Biochemist: The target is a DNA gyrase inhibitor from Enterobacterales, a protein that binds DNA gyrase and blocks its activity, and the sequence here may be only one domain of it. The binder is a 65-residue minibinder.
Target sequence: MNVEIVEREESKTAGFHLVGPWEVTAPEGFDKLVAWTSKHNVMGPWMGVYHGNPRAVPAEELKIETVIGVPTDFELPEGSEGARLSIIPAGTYAMNLVHVNDGDFTKPWYAFFDEWLPDSGYVMAEGPCFDHYLNDGSQSGEWDIELYIPVSKAE
Starting binder: NLGVGMLYEELIEELAASDDPEYRAFAEMMRRQLRRMEGMSPSIVALIKAHTMTSVAFYIRRKEQ

Modelled complex:
Amino acid sequence: MNVEIVEREESKTAGFHLVGPWEVTAPEGFDKLVAWTSKHNVMGPWMGVYHGNPRAVPAEELKIETVIGVPTDFELPEGSEGARLSIIPAGTYAMNLVHVNDGDFTKPWYAFFDEWLPDSGYVMAEGPCFDHYLNDGSQSGEWDIELYIPVSKAE
Amino acid sequence: NLGVGMLYEELIEELAASDDPEYRAFAEMMRRQLRRMEGMSPSIVALIKAHTMTSVAFYIRRKEQ
């Protein structure tokens, strides 16, 4: 497990906002993102941004954004029905670069939250968790993903 | 599209019923993940399910197009 502490400035995003259980809204939102980016020939880092805490928020009210990172001066093309500009907040994040080659995502998230975080000297901070899909692993079965969690130093 | 608009366990049932051995293998993997997720926090489970559903839905999309 290869965790880095990174300081991020606020960054601009473009994509879709969905409400509902993340297991339903994530694939739905990325499907919308594929269609929109293909239609308008736009490019950027592909990210899922997860708002809210499943322990505290009913699944039907959970929020996700499926987005690309865009330059500060980016404007939505005409005909971008449903797409929105948004941001990923500035802050301190722990980043874990993971490789999934068997379709099993339990180990990367469990290792991050249950093995690394408790002994890291950091705690979860306010803000969304997000991921950056470095490739489209749907054909090869090999996914390269940067997982981000907002953190602050434990006192 | 199969895998879009579905809950995790609903997709397992659809894939397990498929005559495609790759789809049945995904169902078996998803069942193993479900067992491994027992006892994990709801936050971790939600993130695991989101990633798994996304990856499987994209595989299905490519294969059926």
What does the site look like?

Structural biologist: One target helix runs from about Trp22 to Val34 and another from Phe105 to Asp114. Between them lie strands carrying Tyr50, Asp131, Tyr133 and Trp143, with loops around Pro54, Asp102 to Asp104 and Ser138 at the edges. It is a greasy, aromatic groove with acidic residues around it. The binder's third helix, from about residue 42 to 62, fills most of the groove, while its second helix and first loop touch the sides. The structures and the effects on binding alike come from a prediction model, so they are reasonable guesses rather than measurements.

Biochemist: The first design carries A57N + R62P, both on the third helix. How does it fare against the start?

Structural biologist: Predicted affinity is far lower, so the start remains the incumbent. In the start, the binder's Ala57 only grazes the target's Pro27, while Arg62 forms a salt bridge with Asp136 and a hydrogen bond to Ser138. With both mutations, the model no longer places the binder confidently, so there are no new contacts to read. Proline lacks arginine's charge and tends to break helices, which probably contributes, but the pair can't be separated.

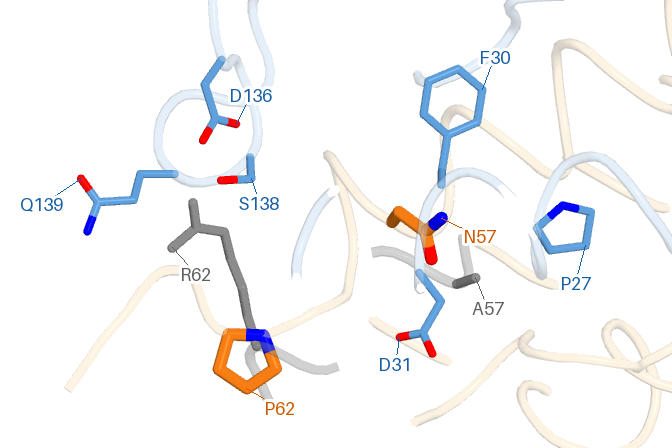
Close-up of R62P + A57N, with the old side chains in gray, the new ones in orange and the target's residues, including Pro27, Asp136 and Ser138, in blue. Throughout, dashed lines are the polar contacts of just the one model drawn; the text counts only contacts that most of the models share.

Biochemist: Now M37H + R62Q, on the second and third helices.

Structural biologist: The calculation disfavors it, and the incumbent stays. His37 gains a hydrogen bond to the target's Thr106, which Met37 hardly met. Gln62 keeps only its packing on Gln139, losing the salt bridge with Asp136 and the hydrogen bond to Ser138. A neutral side chain can't replace arginine's charge beside an aspartate, a likely reason for the drop, though His37 may share in it.

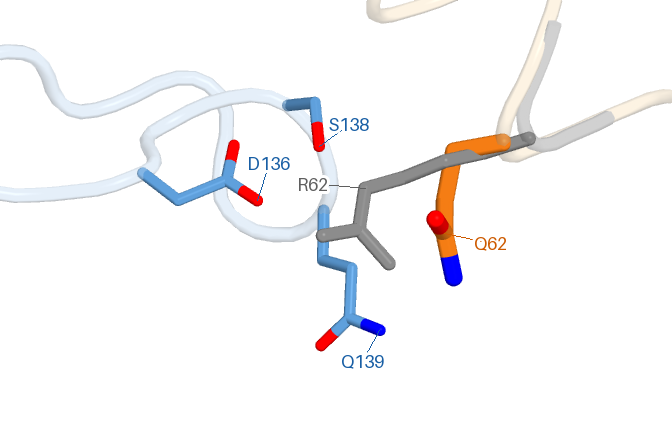
Close-up of R62Q beside the target's Asp136, Ser138 and Gln139.

Biochemist: Next is Q33N + H51Q. Residue 33 faces the 103 to 106 stretch of the target, and residue 51 sits mid-groove.

Structural biologist: Predicted affinity is higher, and this design becomes the incumbent. Asn33 keeps a side-chain hydrogen bond to the backbone of the target's Gly103 but gives up the one to Phe105. His51 packed on Tyr50, Phe105, Trp109, Asp131 and Tyr133; Gln51 touches fewer of them, yet keeps the hydrogen bonds to Trp109 and Asp131. Elsewhere, the binder's Tyr59 gains a hydrogen bond to Trp143. The count of direct contacts doesn't explain the gain, and neither mutation can be credited alone.

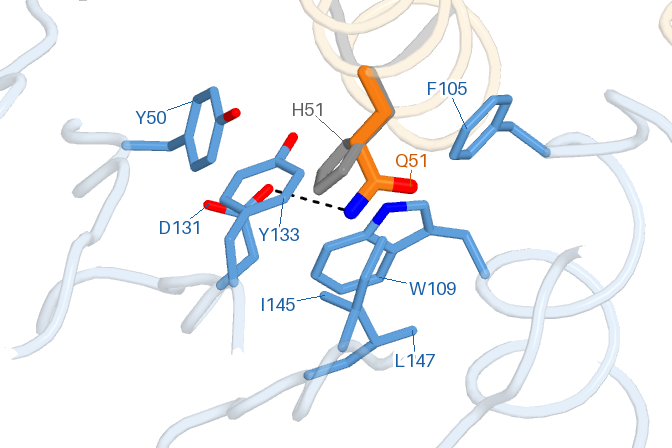
Close-up of H51Q among the target's Tyr50, Phe105, Trp109, Asp131 and Tyr133.

Biochemist: From that incumbent, consider Q51F + R62I, two polar side chains turned hydrophobic.

Structural biologist: It is expected to reduce affinity sharply, and the incumbent stays. The confident placement is lost. Gln51 had been hydrogen bonding to the target's Trp109 and Asp131, and Arg62 had been paired with Asp136. Neither phenylalanine nor isoleucine can make those polar contacts, which may be why the pose fails, but the shares of the two are unknown.

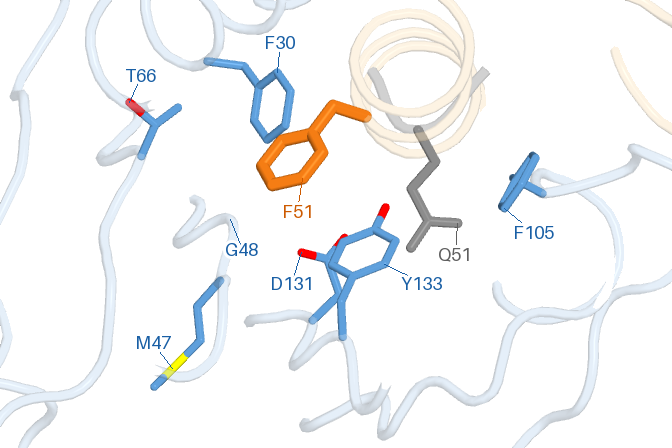
Close-up of Q51F near the target's Phe105, Asp131 and Tyr133.

Biochemist: Then V4L + S43I. Residue 4 is in the first loop, and residue 43 is near the start of the third helix.

Structural biologist: The modelled interaction gets stronger, and both mutations are carried forward in a new incumbent. Ser43 had a hydrogen bond to the target's Asn53 and packed on Pro54. Ile43 gives up that bond and packs on Pro54, Phe113 and Met124. Leu4 shifts from Glu28 and Asp31 to Pro27 and Asp31, and neighboring Gly5 gains a backbone hydrogen bond to Glu28. A greasy side chain suits the hydrophobic surroundings of residue 43, a plausible source of the gain, though the pair was only seen together.

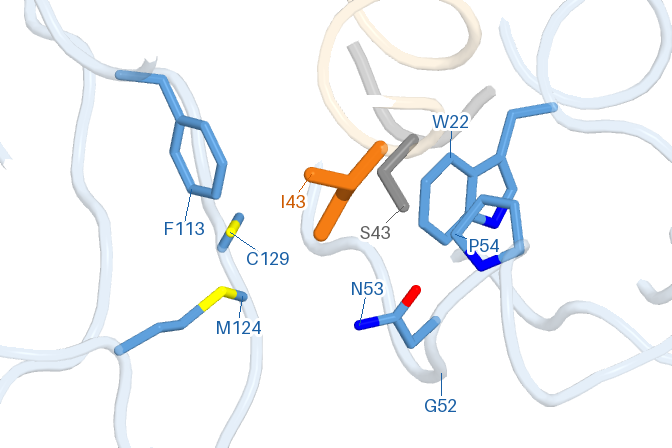
Close-up of S43I beside the target's Asn53, Pro54, Phe113 and Met124.

Biochemist: What about A50H + Q51F, neighbors on the third helix?

Structural biologist: Predicted affinity falls a long way, so nothing changes in the incumbent. Ala50 packs on the target's Trp22 and Tyr50, and Gln51 on Phe105 and Trp109, with its hydrogen bonds to Trp109 and Asp131. The mutated version has no reliable pose. Histidine is much larger than alanine and may not fit between those aromatics, while Phe51 again lacks hydrogen-bonding ability; either could be responsible.

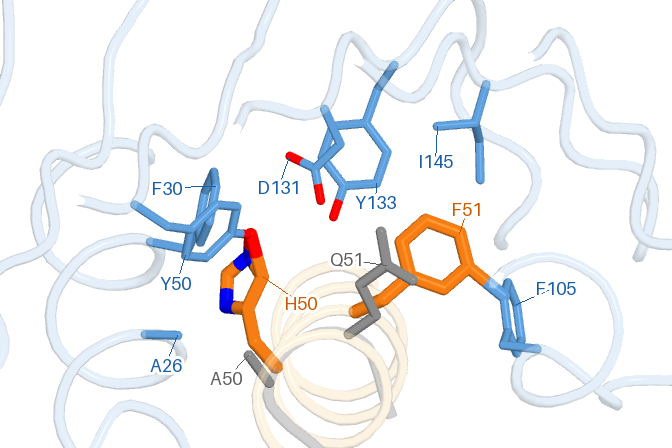
Close-up of Q51F + A50H, with the target's Tyr50, Phe105, Asp131 and Tyr133.

Biochemist: Staying on that helix, L47W + I48L.

Structural biologist: It is strongly disfavored by the calculation, and the incumbent stands. This time the pose survives. Trp47 even touches more of the target than Leu47 did, adding Phe113, Phe130 and Ile149 and a hydrogen bond to Asp131, though it leaves Trp22. Leu48 keeps Ile48's contacts with Phe105, Thr106 and Trp109. The listed contacts therefore don't explain the fall; strain from the bulky tryptophan is one possibility.

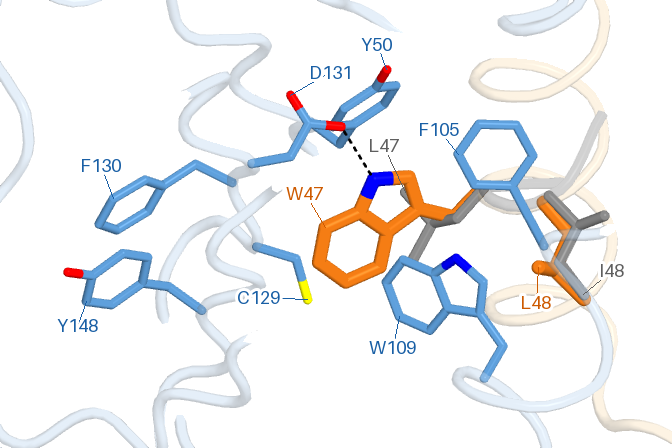
Close-up of L47W + I48L, with the target's Tyr50, Phe105, Trp109, Phe130 and Asp131.

Biochemist: L4I + R32K is a gentler pair, swapping like for like.

Structural biologist: Predicted affinity is about the same, so the incumbent is kept. Ile4 still packs on the target's Pro27 but touches Glu28 instead of Asp31, and Gly5 loses its backbone hydrogen bond to Glu28. Residue 32 has no steady target contact as arginine or as lysine. Similar size and greasiness at residue 4 probably explain the small effect.

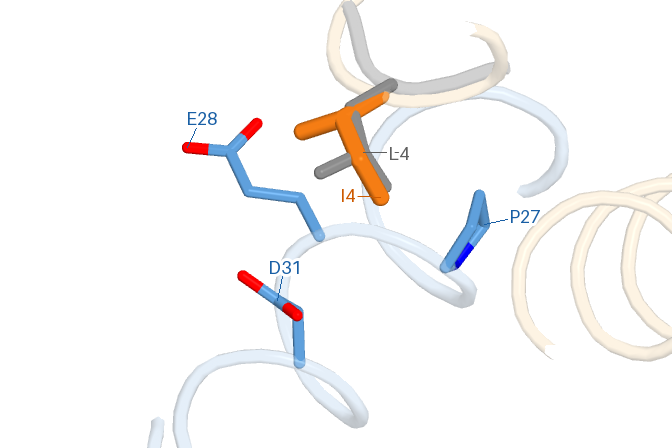
Close-up of L4I beside the target's Pro27, Glu28 and Asp31.

Biochemist: And N33Y + Q51L?

Structural biologist: This is expected to hurt badly, and the incumbent remains. Tyr33 exchanges the hydrogen bond to Gly103's backbone for one to Asp102's, and packs on Gly103, Asp104 and Thr106. Leu51 still packs on Phe105 and Trp109, and adds Tyr133, but its hydrogen bonds to Trp109 and Asp131 are gone. Leaving Asp131 without that polar partner is a likely cost, although Tyr33 could also contribute.

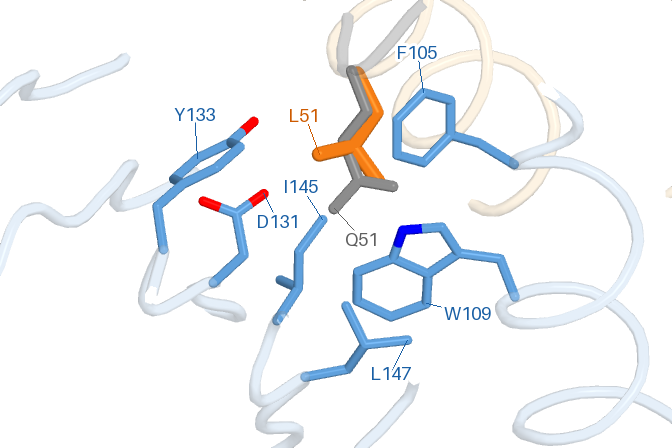
Close-up of Q51L among the target's Phe105, Trp109, Asp131 and Tyr133.

Biochemist: Next, L4D + I48M.

Structural biologist: The modelled interaction gets weaker, and the incumbent holds. Asp4 has no steady contact with the target, where Leu4 packed on Pro27 and Asp31. Met48 keeps Phe105 and Thr106 but loses Trp109. A negative charge near the target's Glu28 and Asp31 should be unwelcome, which fits the result, but the loss at residue 48 may matter too.

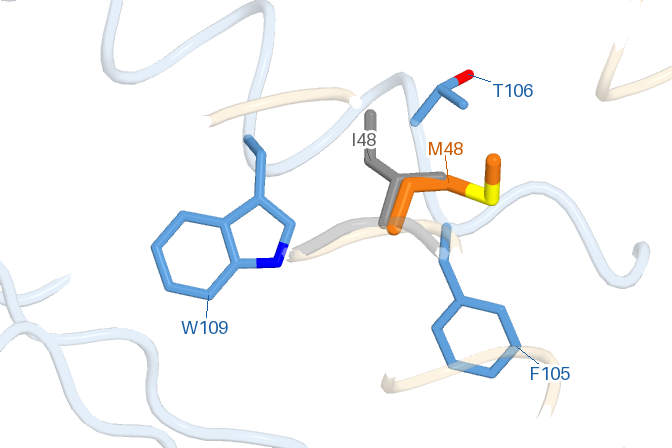
Close-up of I48M beside the target's Phe105, Thr106 and Trp109.

Biochemist: P42Y + Y59Q changes both ends of the third helix.

Structural biologist: There is next to no change in predicted affinity, so the incumbent is retained. Tyr42 packs on the target's Arg55 just as Pro42 did. Gln59 packs on Ser138 and Gly141, where Tyr59 made only glancing contact with Ser138 and Gln139. Both positions lie toward the rim, so they probably carry little of the binding.

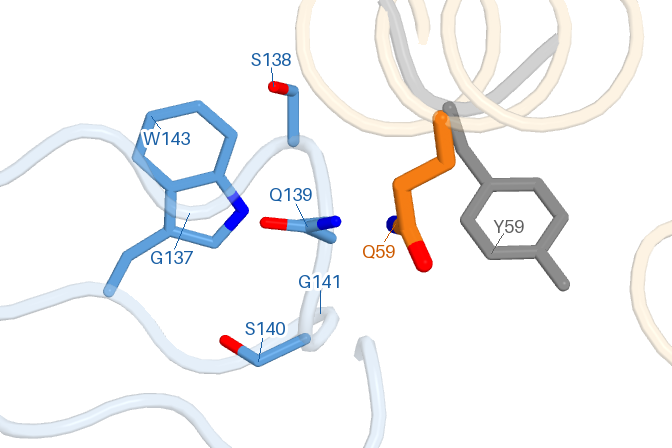
Close-up of Y59Q near the target's Ser138, Gln139, Gly141 and Trp143.

Biochemist: Now A57M + F58P, side by side on the third helix.

Structural biologist: Predicted affinity is far lower, and the incumbent stays. Phe58 packs on the target's Phe30, Asp31 and Val34, and the mutated design has no confident pose to compare with that. Proline removes the aromatic ring and is prone to disrupt a helix, so it is the likelier culprit, but Met57 isn't cleared.

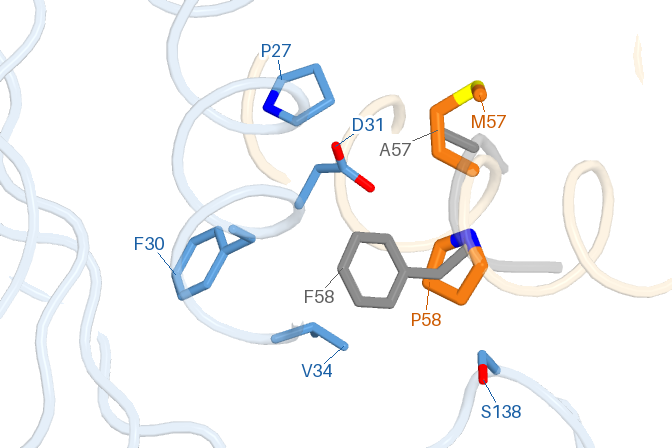
Close-up of F58P + A57M, laid onto the earlier design's pose, with the target's Pro27, Phe30, Asp31 and Val34.

Biochemist: S55M + Y59H comes next.

Structural biologist: The calculation sees it as roughly even, and the incumbent is unchanged. Met55 keeps Ser55's packing on the target's Phe105 and Trp143 and adds Gly103. His59 makes a side-chain hydrogen bond to Ser138's backbone. The extra contacts bring no predicted gain, and they don't show why.

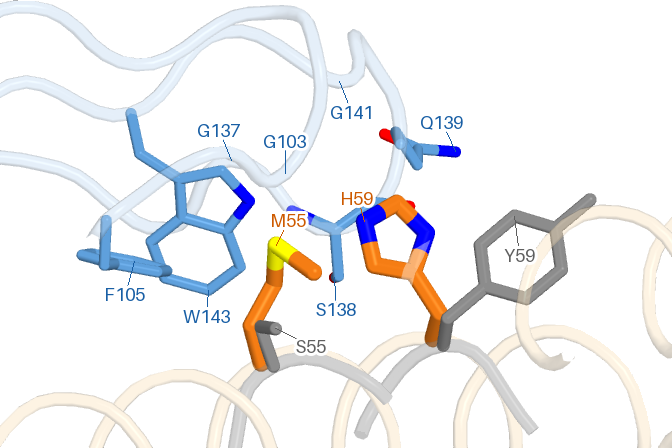
Close-up of S55M + Y59H, with the target's Gly103, Phe105, Ser138 and Trp143.

Biochemist: K49W + F58Y puts a tryptophan at one position and adds just a hydroxyl at the other.

Structural biologist: It is expected to reduce affinity greatly, so the incumbent persists. Lys49 sits against the target's Glu23, and Phe58 against Phe30, Asp31 and Val34; the mutated design loses its confident pose. Tryptophan gives up a positive charge beside a glutamate, a plausible cost, but the tyrosine's share can't be told.

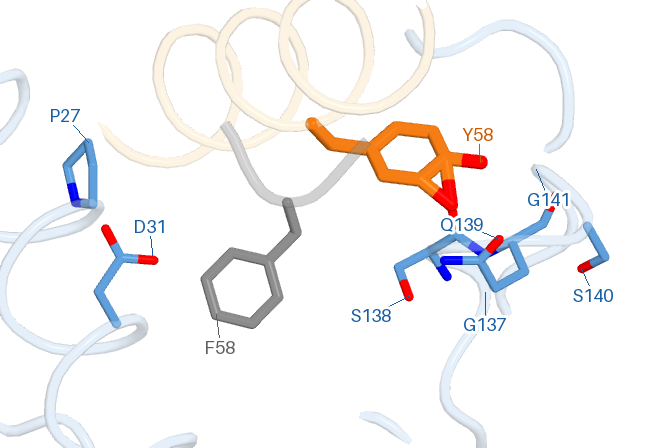
Close-up of F58Y near the target's Pro27, Asp31, Ser138 and Gln139.

Biochemist: Then Q51E + F58E, two new acids on the third helix.

Structural biologist: The calculation disfavors it heavily, and the incumbent stays. No confident pose remains. Glu51 would sit near the target's Asp131 and Glu58 near Asp31, so repulsion between like charges is a reasonable inference at both places.

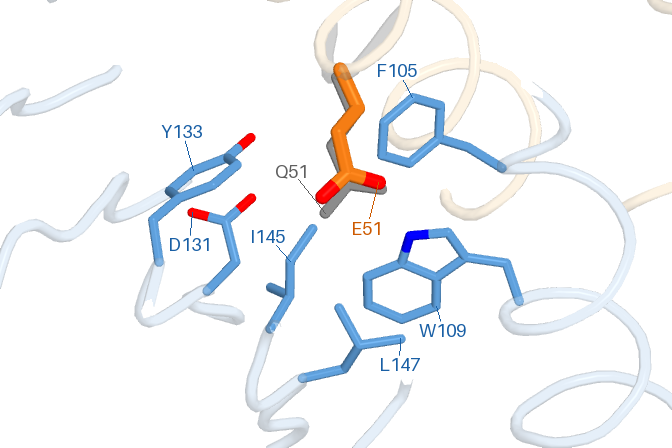
Close-up of Q51E, laid onto the earlier design's pose, with the target's Phe105, Trp109, Asp131 and Tyr133.

Biochemist: And I44N + I48E, also on that helix?

Structural biologist: Predicted affinity drops a great deal, and the incumbent is kept. The pose holds, and new polar contacts appear: Asn44 hydrogen bonds to the target's Asp114 and to Tyr110's backbone, which Glu48 also reaches. But Asn44 no longer packs on Phe113, nor Glu48 on Phe105. Placing polar and charged groups against aromatic surfaces probably costs more than those bonds return.

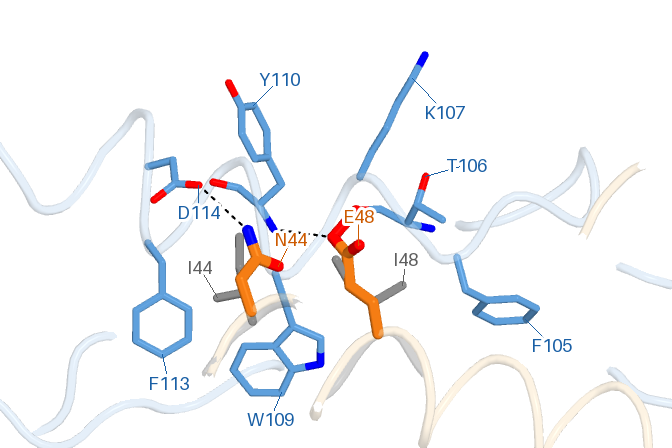
Close-up of I48E + I44N, with the target's Phe105, Trp109, Tyr110, Phe113 and Asp114.

Biochemist: So which design finishes on top?

Structural biologist: The incumbent set by V4L + S43I, which also carries Q33N + H51Q. Its predicted affinity is far higher than the start's.
Best design: NLGLGMLYEELIEELAASDDPEYRAFAEMMRRNLRRMEGMSPIIVALIKAQTMTSVAFYIRRKEQ

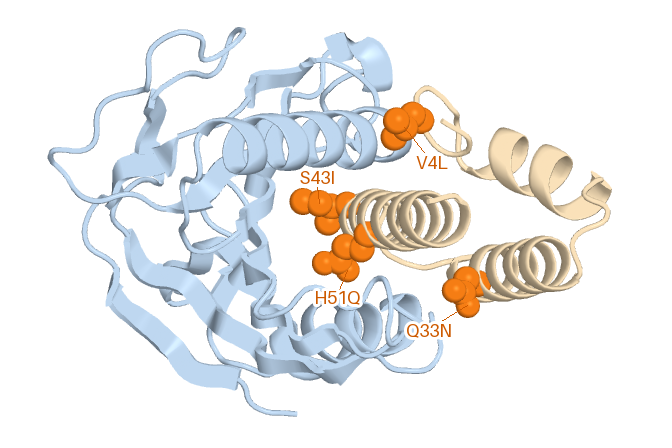
The whole final complex, with the target in pale blue, the binder in pale orange and the side chains that differ from the start as orange spheres.

Biochemist: What, then, does this target want from a binder?

Structural biologist: The predictions favor a third helix with a greasy face. Leu47 and Ile48 lie against the target's Trp109 and its neighbors, Ile44 and Ile43 against Phe113, and Phe58 against Phe30 and Val34. Every replacement seen at 44, 47, 48 or 58 came in a design that fell, though always with a partner mutation. Ala50 is best kept small, with the same caveat.

Within that face, residue 51 should be polar but uncharged. Glutamine hydrogen bonds to Trp109 and Asp131, while designs with phenylalanine, leucine or glutamate there all fell far.

Biochemist: And around the edges?

Structural biologist: Positive charge suits the target's acids. Arg62 pairs with Asp136, and every design that replaced it fell. Arg36 pairs with Asp104 and Arg61 with Asp31, though neither was varied. Asn33 does well beside Gly103, and residue 4 accepts leucine or isoleucine, while aspartate there came with a loss. Residues 32, 42, 55 and 59 look tolerant, unless paired effects cancelled out. The things to avoid are acids near Asp31 and Asp131, proline within the third helix, and the assumption that more contacts mean tighter binding: L47W + I48L gained contacts and was still predicted to be much weaker.